# Side-chain choices in a minibinder for ALG13

The target is isoform 2 of UDP-N-acetylglucosamine transferase subunit ALG13.

Target sequence: MKRAFVTVGTTSFDELVARVVANDCVQILESLGYNHLVLQVGRGTVVPKPFRTESFTLDVYRYKDSLKEDLQQADLVISHAGAGSCLESLEKGKPLVVVVNEKLMNNHQFELAKQLHKEGHLFYCTCSTLPGLLQSMDLSTLKCYPPGQPEKFSAFLDKVVGLQK

Starting binder: GEEMRRELAEYMDRLDDLLERLMKEGKISEEKFDEYVDLIEDIRSINRQMDDFKAVKRILDKIERAIRQ

Computed backbone of the complex, before any changes:
């Protein structure tokens, strides 16, 4: 039985939060063998009620001092397109799906996810395509990200902030 | 070394405090607040894992300038 960790970091991504707890997404996760969803909602306004059944548990929180335990216990990470969240997930060798927020669409968030996907390290989607991706993806095709190489992420952050040197 | 890493973490704490004050005073939109908070958290993760403190400091200096505009 497997655990999914969904995180928006400390930001707000209400559409993703609503998407993953919708009946169709929960049924898809169950069909893939997940019996536990841990959901970090950050500062968002959509805060689903946690629940437990004999077959499925939903845990919900806004913030923790560290995501380390949730990442360590996760068999799948579904994350907003934050560079830090991506780095931590990939460094721990976790299968990663990145969901791009179309309302915040600028090329920077999409560019990092697209590059890492091209290299075989993650899948990416939007909220509307997430259920289809979950059904079609094959996590065994993901390549390990070499640990201890955060410079790709620092270079990305320099670009996003507009650093010229 | 570890002294510079601590100084940069304290710098990020000060930027978080500045952002919170600006949000309370209505001087920054919710969208910009979210963007900067997310960026600072990304930089904390990198600061814990790499020794390129000049890059981290350069990024933080740009963020501070943008916040104070």
């Amino acid at each position: 039985m497997k655990r999914a960790f969904v995180t928006v970091g400390t930001t707000s991504f209400d559409e993703l939060v609503a998407r993953v707890v919708a009946n169709d997404c929960v049924q898809i996760l169950e069909s893939l063998g997940y019996n536990h969803l841990v959901l970090q909602v950050g500062r968002g306004t959509v805060v689903p009620k946690p629940f437990r059944t004999e077959s499925f548990t939903l845990d919900v929180y806004r913030y923790k001092d560290s995501l380390k335990e949730d990442l360590q216990q996760a068999d799948l990470v579904i994350s907003h397109a934050g560079a830090g969240s991506c780095l931590e997930s990939l460094e721990k060798g976790k299968p990663l799906v990145v969901v791009v927020n179309e309302k915040l669409m600028n090329n920077h968030q999409f560019e990092l996810a697209k590059q890492l996907h091209k290299e075989g390290h993650l899948f990416y989607c939007t909220c509307s395509t997430l259920p289809g991706l979950l059904q079609s993806m094959d996590l065994s095709t993901l390549k390990c990200y070499p640990p201890g190489q955060p410079e790709k992420f620092s270079a990305f952050l320099d670009k996003v902030v507009g650093l010229q040197k | 070394g570890e002294e510079m890493r601590r100084e940069l973490a304290e710098y990020m704490d000060r930027l978080d405090d500045l952002l919170e004050r600006l949000m309370k005073e209505g001087k920054i939109s919710e969208e910009k607040f979210d963007e900067y908070v997310d960026l600072i958290e990304d930089i904390r993760s990198i600061n814990r894992q790499m020794d390129d403190f000049k890059a981290v400091k350069r990024i933080l200096d740009k963020i501070e300038r943008a916040i104070r505009q």

Nothing here is measured; every structure and every effect on binding is a computed prediction.

1. Consider F33L/L39I, in the binder's second helix. Does it raise, lower or preserve predicted binding? Lowers it. In the starting design, F33 rests against target R43 and L39 against target V161. The candidate cannot be placed reliably on the target. Both replacements are hydrophobic, so shape may matter, but neither can be blamed alone. The starting design remains the incumbent, the best so far.

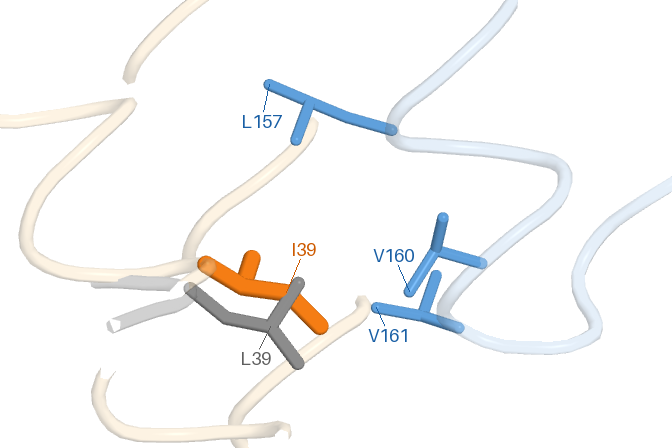
L39I beside target L157, V160 and V161, with the old side chain gray, the new one orange and target residues blue. Dashes in these pictures mark polar contacts in a single prediction; only those that persist from model to model count as bonds in the text.

2. Does S45Y weaken or strengthen the modelled association with the target? It does neither. Binder S45, on helix 2, lies against target G84. Tyrosine offers far more surface, but with no trustworthy model of this complex, we cannot say what the ring touches. The incumbent keeps its serine.

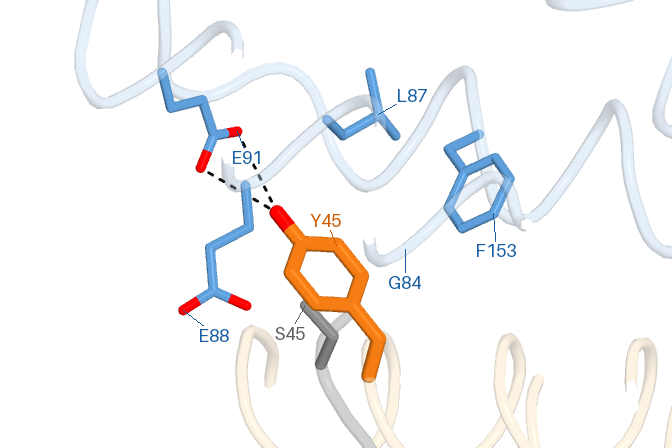
S45Y with target G84, L87, E88, E91 and F153.

3. Would you expect I46G to hurt or help binding? The prediction is that it hurts. Binder I46, on helix 2, covers a largely hydrophobic patch formed by target F153, S154 and L157. The candidate's placement is uncertain, but glycine has no side chain to bury and tends to loosen helices, either of which could explain the loss. We discard it.

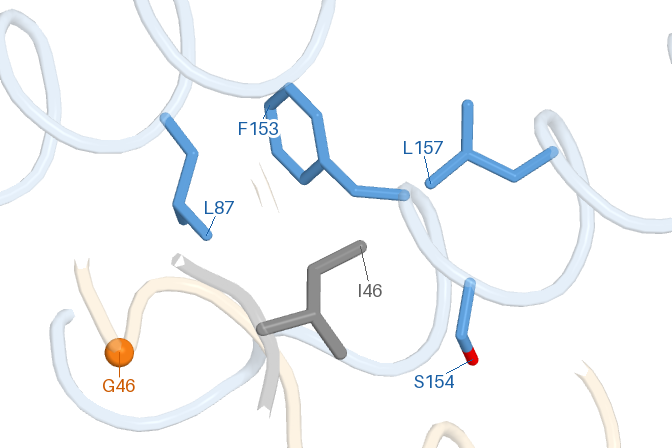
I46G laid onto the incumbent's pose, near target F153, S154 and L157.

4. What happens to predicted binding if we go with D42E? It gets weaker. Binder D42, on helix 2, nestles against target G82, A83, G84 and L157, hydrogen bonding to the backbone of A83 and G84. No dependable pose emerges for glutamate. Since the charge is unchanged, its extra length may be a poor fit so close to the target's main chain. D42 stays.

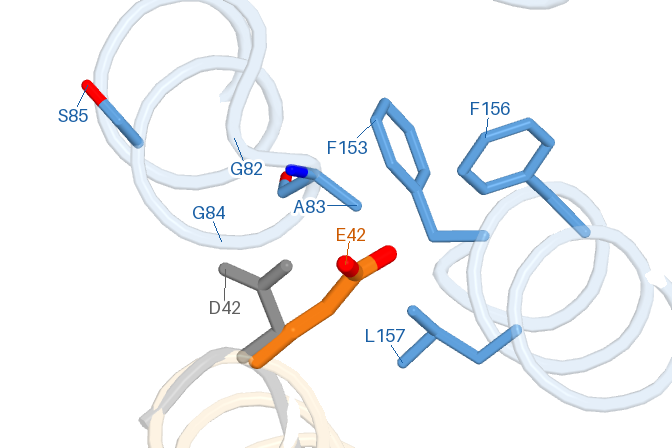
D42E overlaid on the incumbent's pose, near target G82, A83, G84 and L157.

5. Verdict on V37F/D42L? Detrimental, as computed. Binder V37 only grazes target T10 and R43, while D42 supplies the backbone hydrogen bonds just described. Leucine's side chain cannot make those bonds, and phenylalanine adds bulk. Either could be costly, though the mutations come together and the binding mode is unresolved. Neither is kept.

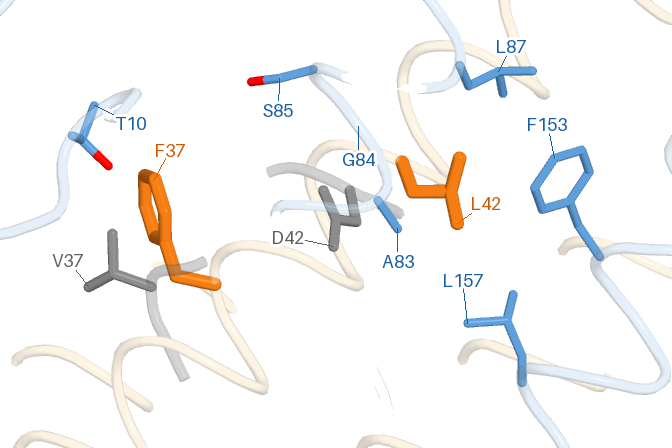
V37F and D42L with target T10, A83, G84, F153 and L157.

6. Should the I46L candidate bind worse than the incumbent? No, it is predicted to bind better. Leucine retains isoleucine's contacts with target F153, S154 and L157 and also reaches P150. Elsewhere, binder D38 meets target Q109, while binder D42 and Q49 lose their packing against target G84 and L87, respectively. Branching farther from the backbone probably suits both this patch and the helix. I46L is carried forward.

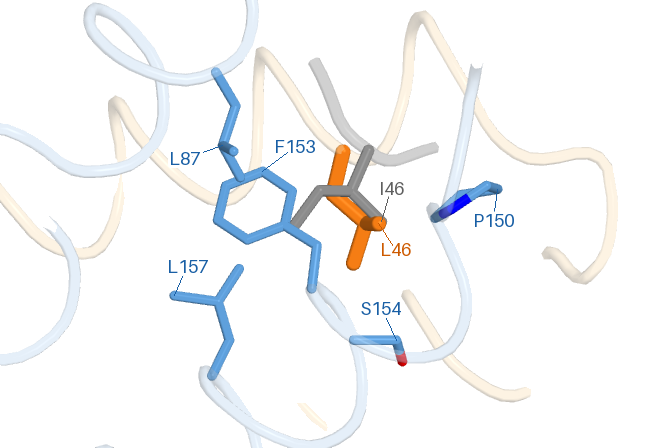
I46L among target P150, F153, S154 and L157.

7. Consider S45Y again, now alongside L46. Does it raise, lower or preserve modelled binding? Raises it. Serine merely brushes target G84, E88 and F153. Tyrosine lies against these and L87, and hydrogen bonds to target E91, a site that seems to suit a broad ring with a polar tip. Binder R58 also gains a salt bridge to target D158. The same mutation is neutral beside I46, so its value apparently depends on its neighbor. Y45 joins the incumbent.

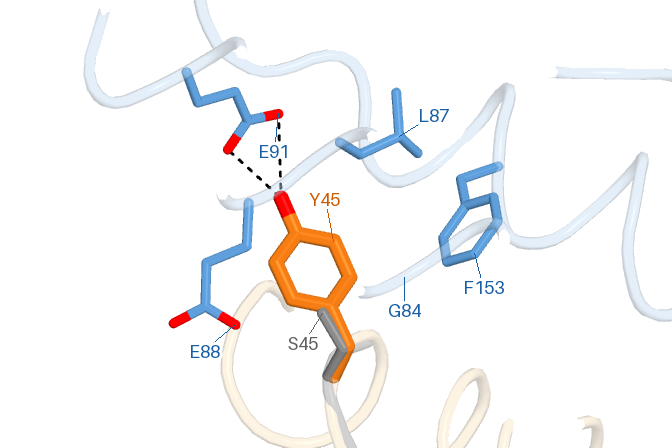
S45Y among target G84, L87, E88, E91 and F153.

8. Does E31H/E35Y weaken or strengthen the predicted association? Weakens it. Early in helix 2, binder E31 leans on target L104, whereas histidine only skims K103 and L104. Binder position 35 trades a faint contact with target Q164 for equally faint ones with H108 and V160. Looser packing or the removal of negative charge may be responsible. Both glutamates stay.

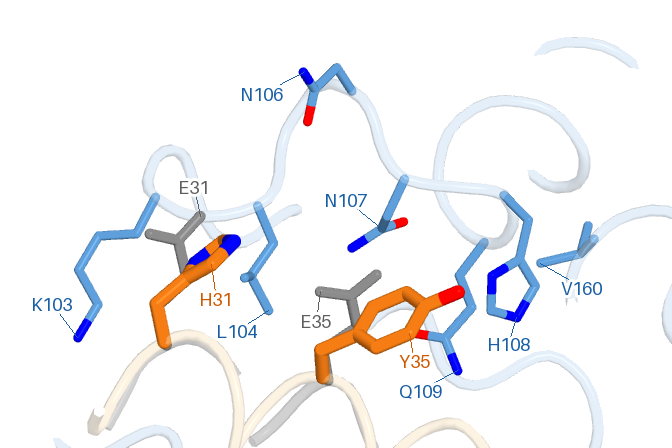
E31H and E35Y near target K103, L104, H108 and V160.

9. Can you say whether L39A/A66P hurts or helps predicted binding? It hurts badly. Binder L39 packs against target Q164, which A66, on helix 3, hardly reaches. The candidate has no reliable docked arrangement. Alanine removes hydrophobic bulk and proline can disrupt a helix, so both interface and fold may suffer. The incumbent stands.

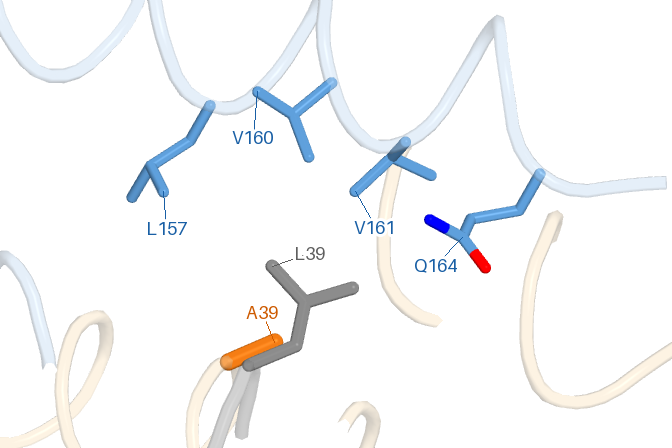
L39A superimposed on the incumbent's pose, near target V160, V161 and Q164.

10. What happens to computed binding with D38M/M50T? It improves greatly. Binder D38 makes only glancing contact around target H80, G82 and Q109; methionine settles against these and also T11 and F110. In the binder's loop, T50 gives up M50's packing on target P150 and S154, just grazing P150. Binder E41 gains packing and a hydrogen bond with target T10, and binder L39 meets target Q109. Losing the charge at 38 and filling that site plausibly helps, but the mutations are not separated. Both are adopted.

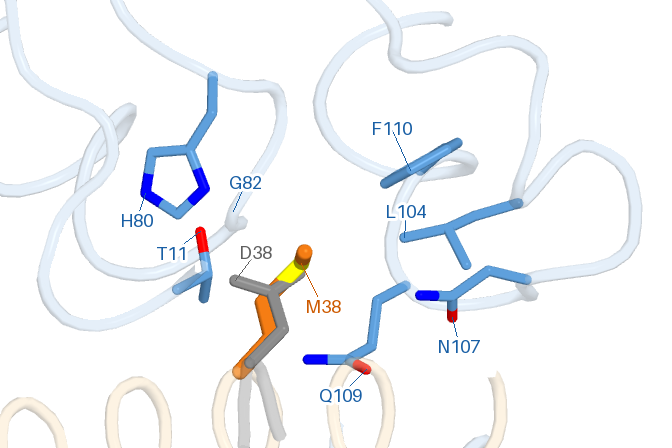
D38M with target T11, H80, G82, Q109 and F110.

11. Verdict on D34E/V56I? Neutral, by prediction. Binder D34 lightly touches target S12 and L104. The longer glutamate packs against both, hydrogen bonds to the S12 backbone and forms a salt bridge with target R43. Position 56, on binder helix 3, makes no lasting target contact either way. Binder M38 loses target F110, which may offset the gains. We keep the incumbent.

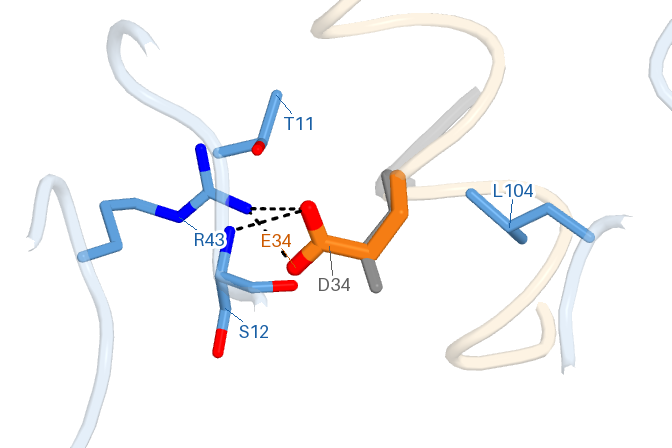
D34E beside target T11, S12, R43 and L104.

12. Should we expect M38S/D42S to bind worse than the incumbent? No, it is predicted to bind better. S38 exchanges methionine's broad packing for a hydrogen bond to target Q109. S42 also bonds to Q109, and keeps the bonds to the target's A83 and G84 backbone and the contact with L157, though it no longer packs against A83 or F153. Binder D34 now engages target T11 and S12, and binder V37 meets target T10. Small, neutral, polar side chains may let the helix seat more comfortably. Both serines go forward.

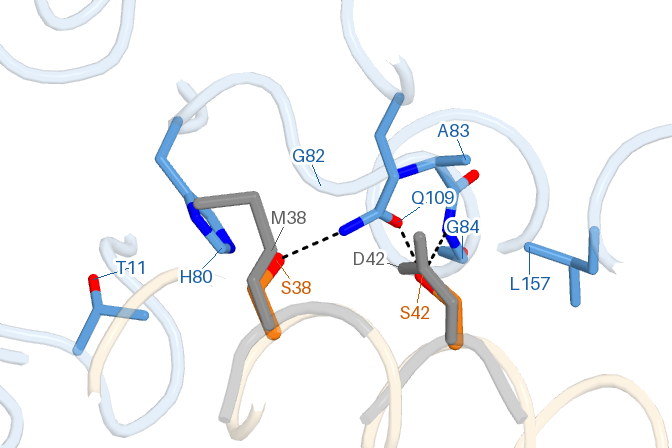
M38S and D42S with target H80, A83, G84, Q109 and L157.

13. Consider E31M. Does it raise, lower or preserve expected binding? Preserves it. Methionine maintains glutamate's contact with target L104 and adds K103. The added packing brings no clear benefit, and the negative charge at binder position 31 appears dispensable. The incumbent retains E31.

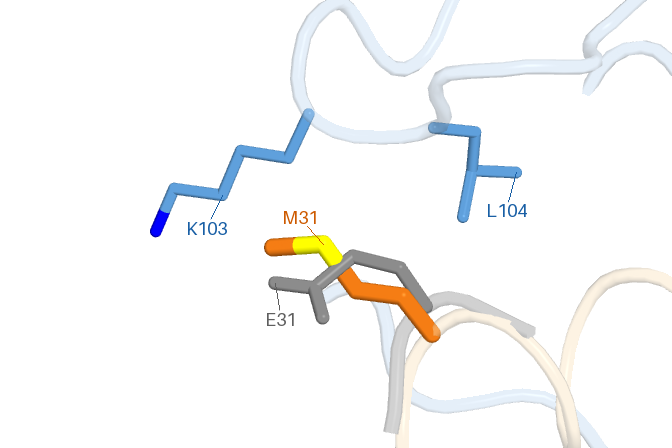
E31M next to target K103 and L104.

14. Does S42D/Q49K weaken or strengthen the modelled association? Weakens it sharply. Aspartate keeps serine's hydrogen bonds and adds packing on target A83 and F153. At the end of binder helix 2, K49 forms a salt bridge to target E91, which Q49 scarcely touches. These local contacts do not explain the drop. Binder D34 does lose its hold on target T11 and S12, and burying a charge at 42 may be costly, but K49 cannot be ruled out. We reject the pair.

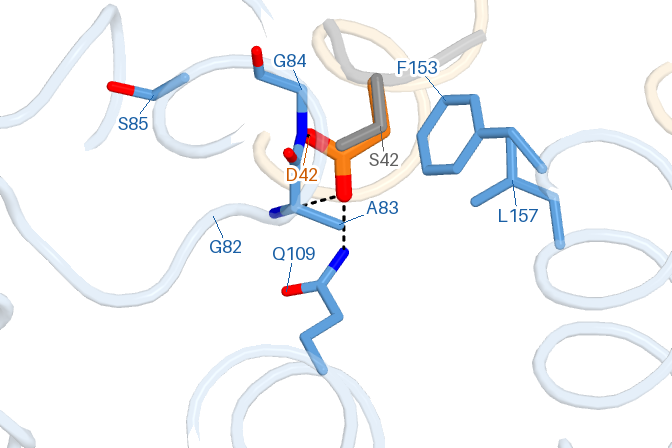
S42D among target A83, G84, Q109, F153 and L157.

15. Does E31D hurt or help predicted binding? Neither. The shorter aspartate still rests on target L104, as glutamate does. Taken with the methionine result, this suggests that binder position 31 tolerates some variation in length and charge. The incumbent is unchanged.

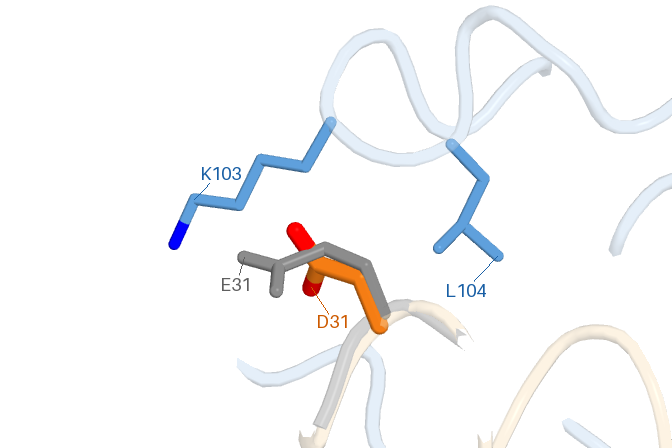
E31D next to target K103 and L104.

16. What happens to modelled binding if we choose Y45N? It gets much weaker. Tyrosine spans target G84, L87, E88 and F153 and hydrogen bonds to E91; asparagine manages only a passing contact with E91. Binder D34 and S42 also lose their bonds to the backbone of target S12 and A83, respectively, and binder E41 its packing on target T10. The ring probably steadies the whole helix, and Y45 stays.

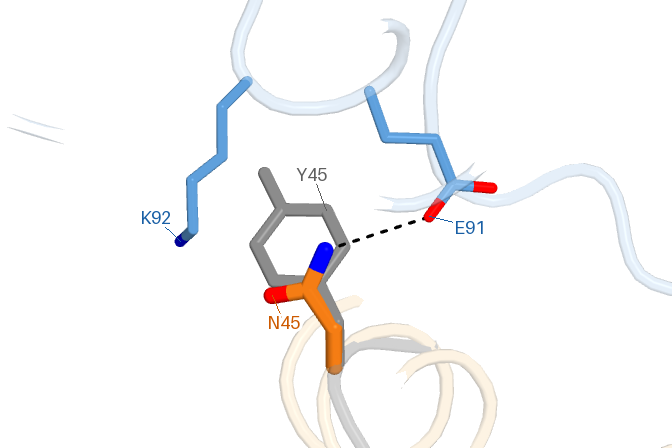
Y45N near target E91 and K92, with the incumbent laid onto the candidate's pose.

17. Verdict on E41D? Neutral in the prediction. Like glutamate, aspartate packs against target T10 and hydrogen bonds to its backbone and side chain. Nearby, binder E20 replaces D34 as the salt-bridge partner of target R43. Binder D34 swaps its packing on target T11 and its bond to S12 for a backbone hydrogen bond to T11, which binder V37 also meets. These exchanges seem to balance, and E41 remains.

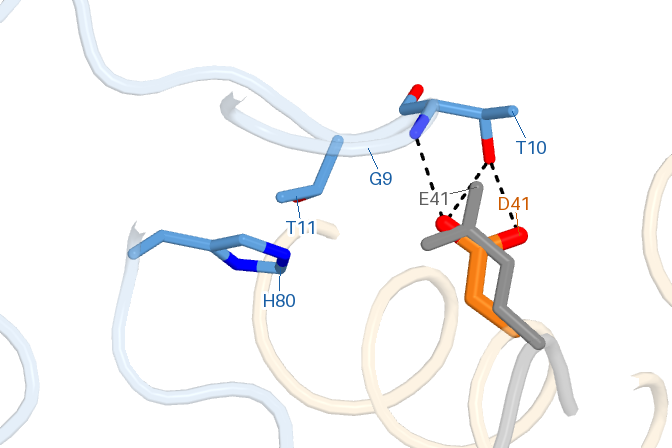
E41D with target G9, T10, T11 and H80.

18. Should V37Q/I63F bind worse than the incumbent? No, it is expected to bind about as well. Q37 replaces valine's packing against target T10 with a hydrogen bond, and on helix 3, F63 sits on target V161 as isoleucine does. Binder Y45 gains packing on target E91, while binder I59 loses target L157. Both mutated sites may be tolerant, or their effects may cancel. The incumbent holds.

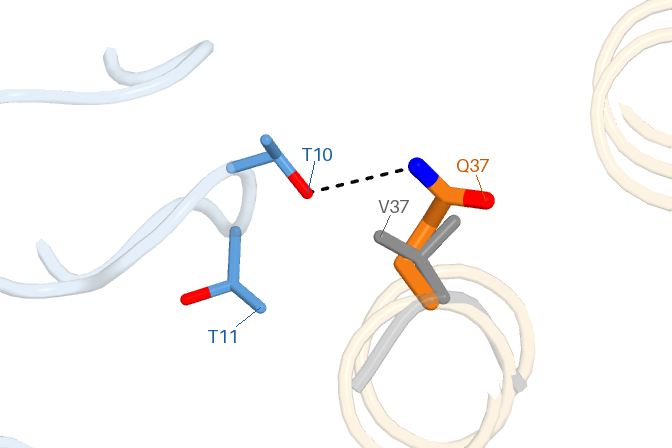
V37Q beside target T10 and T11.

The best design overall is candidate 12, which carries D38S/D42S/S45Y/I46L/M50T relative to the start. It is predicted to bind far better than the starting design, and its interface is modelled with confidence.

Final binder: GEEMRRELAEYMDRLDDLLERLMKEGKISEEKFDEYVSLIESIRYLNRQTDDFKAVKRILDKIERAIRQ

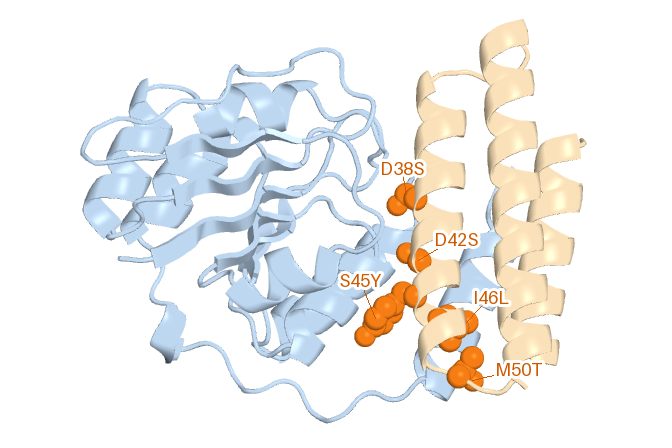
The final complex, with the target pale blue, the binder pale orange and side chains that differ from the start as orange spheres.

So what does this target want from a binder? The predictions favor an interface carried by helix 2, with leucine at 46 against target P150, F153, S154 and L157, and tyrosine beside it at 45, covering target G84, L87 and E88 and bonding to E91. At 38 and 42, they favor a pair of small, neutral, polar side chains that bond to target Q109, with 42 also reaching the target's A83 and G84 backbone.

Around this core, the models place an acidic binder residue at 41 against target T10, and salt bridges from binder D34, R48 and K62 to target R43, E88 and D158, respectively. Binder L39, I59 and I63 provide hydrophobic cover around target V160 and V161, while position 31 accepts glutamate, aspartate or methionine.

The predictions argue against glycine at 46, asparagine in place of the ring at 45, and glutamate at 42. Less certainly, because these mutations come in pairs, they also discourage leucine or a return to aspartate at 42, replacing L39 with isoleucine or alanine, and proline in helix 3.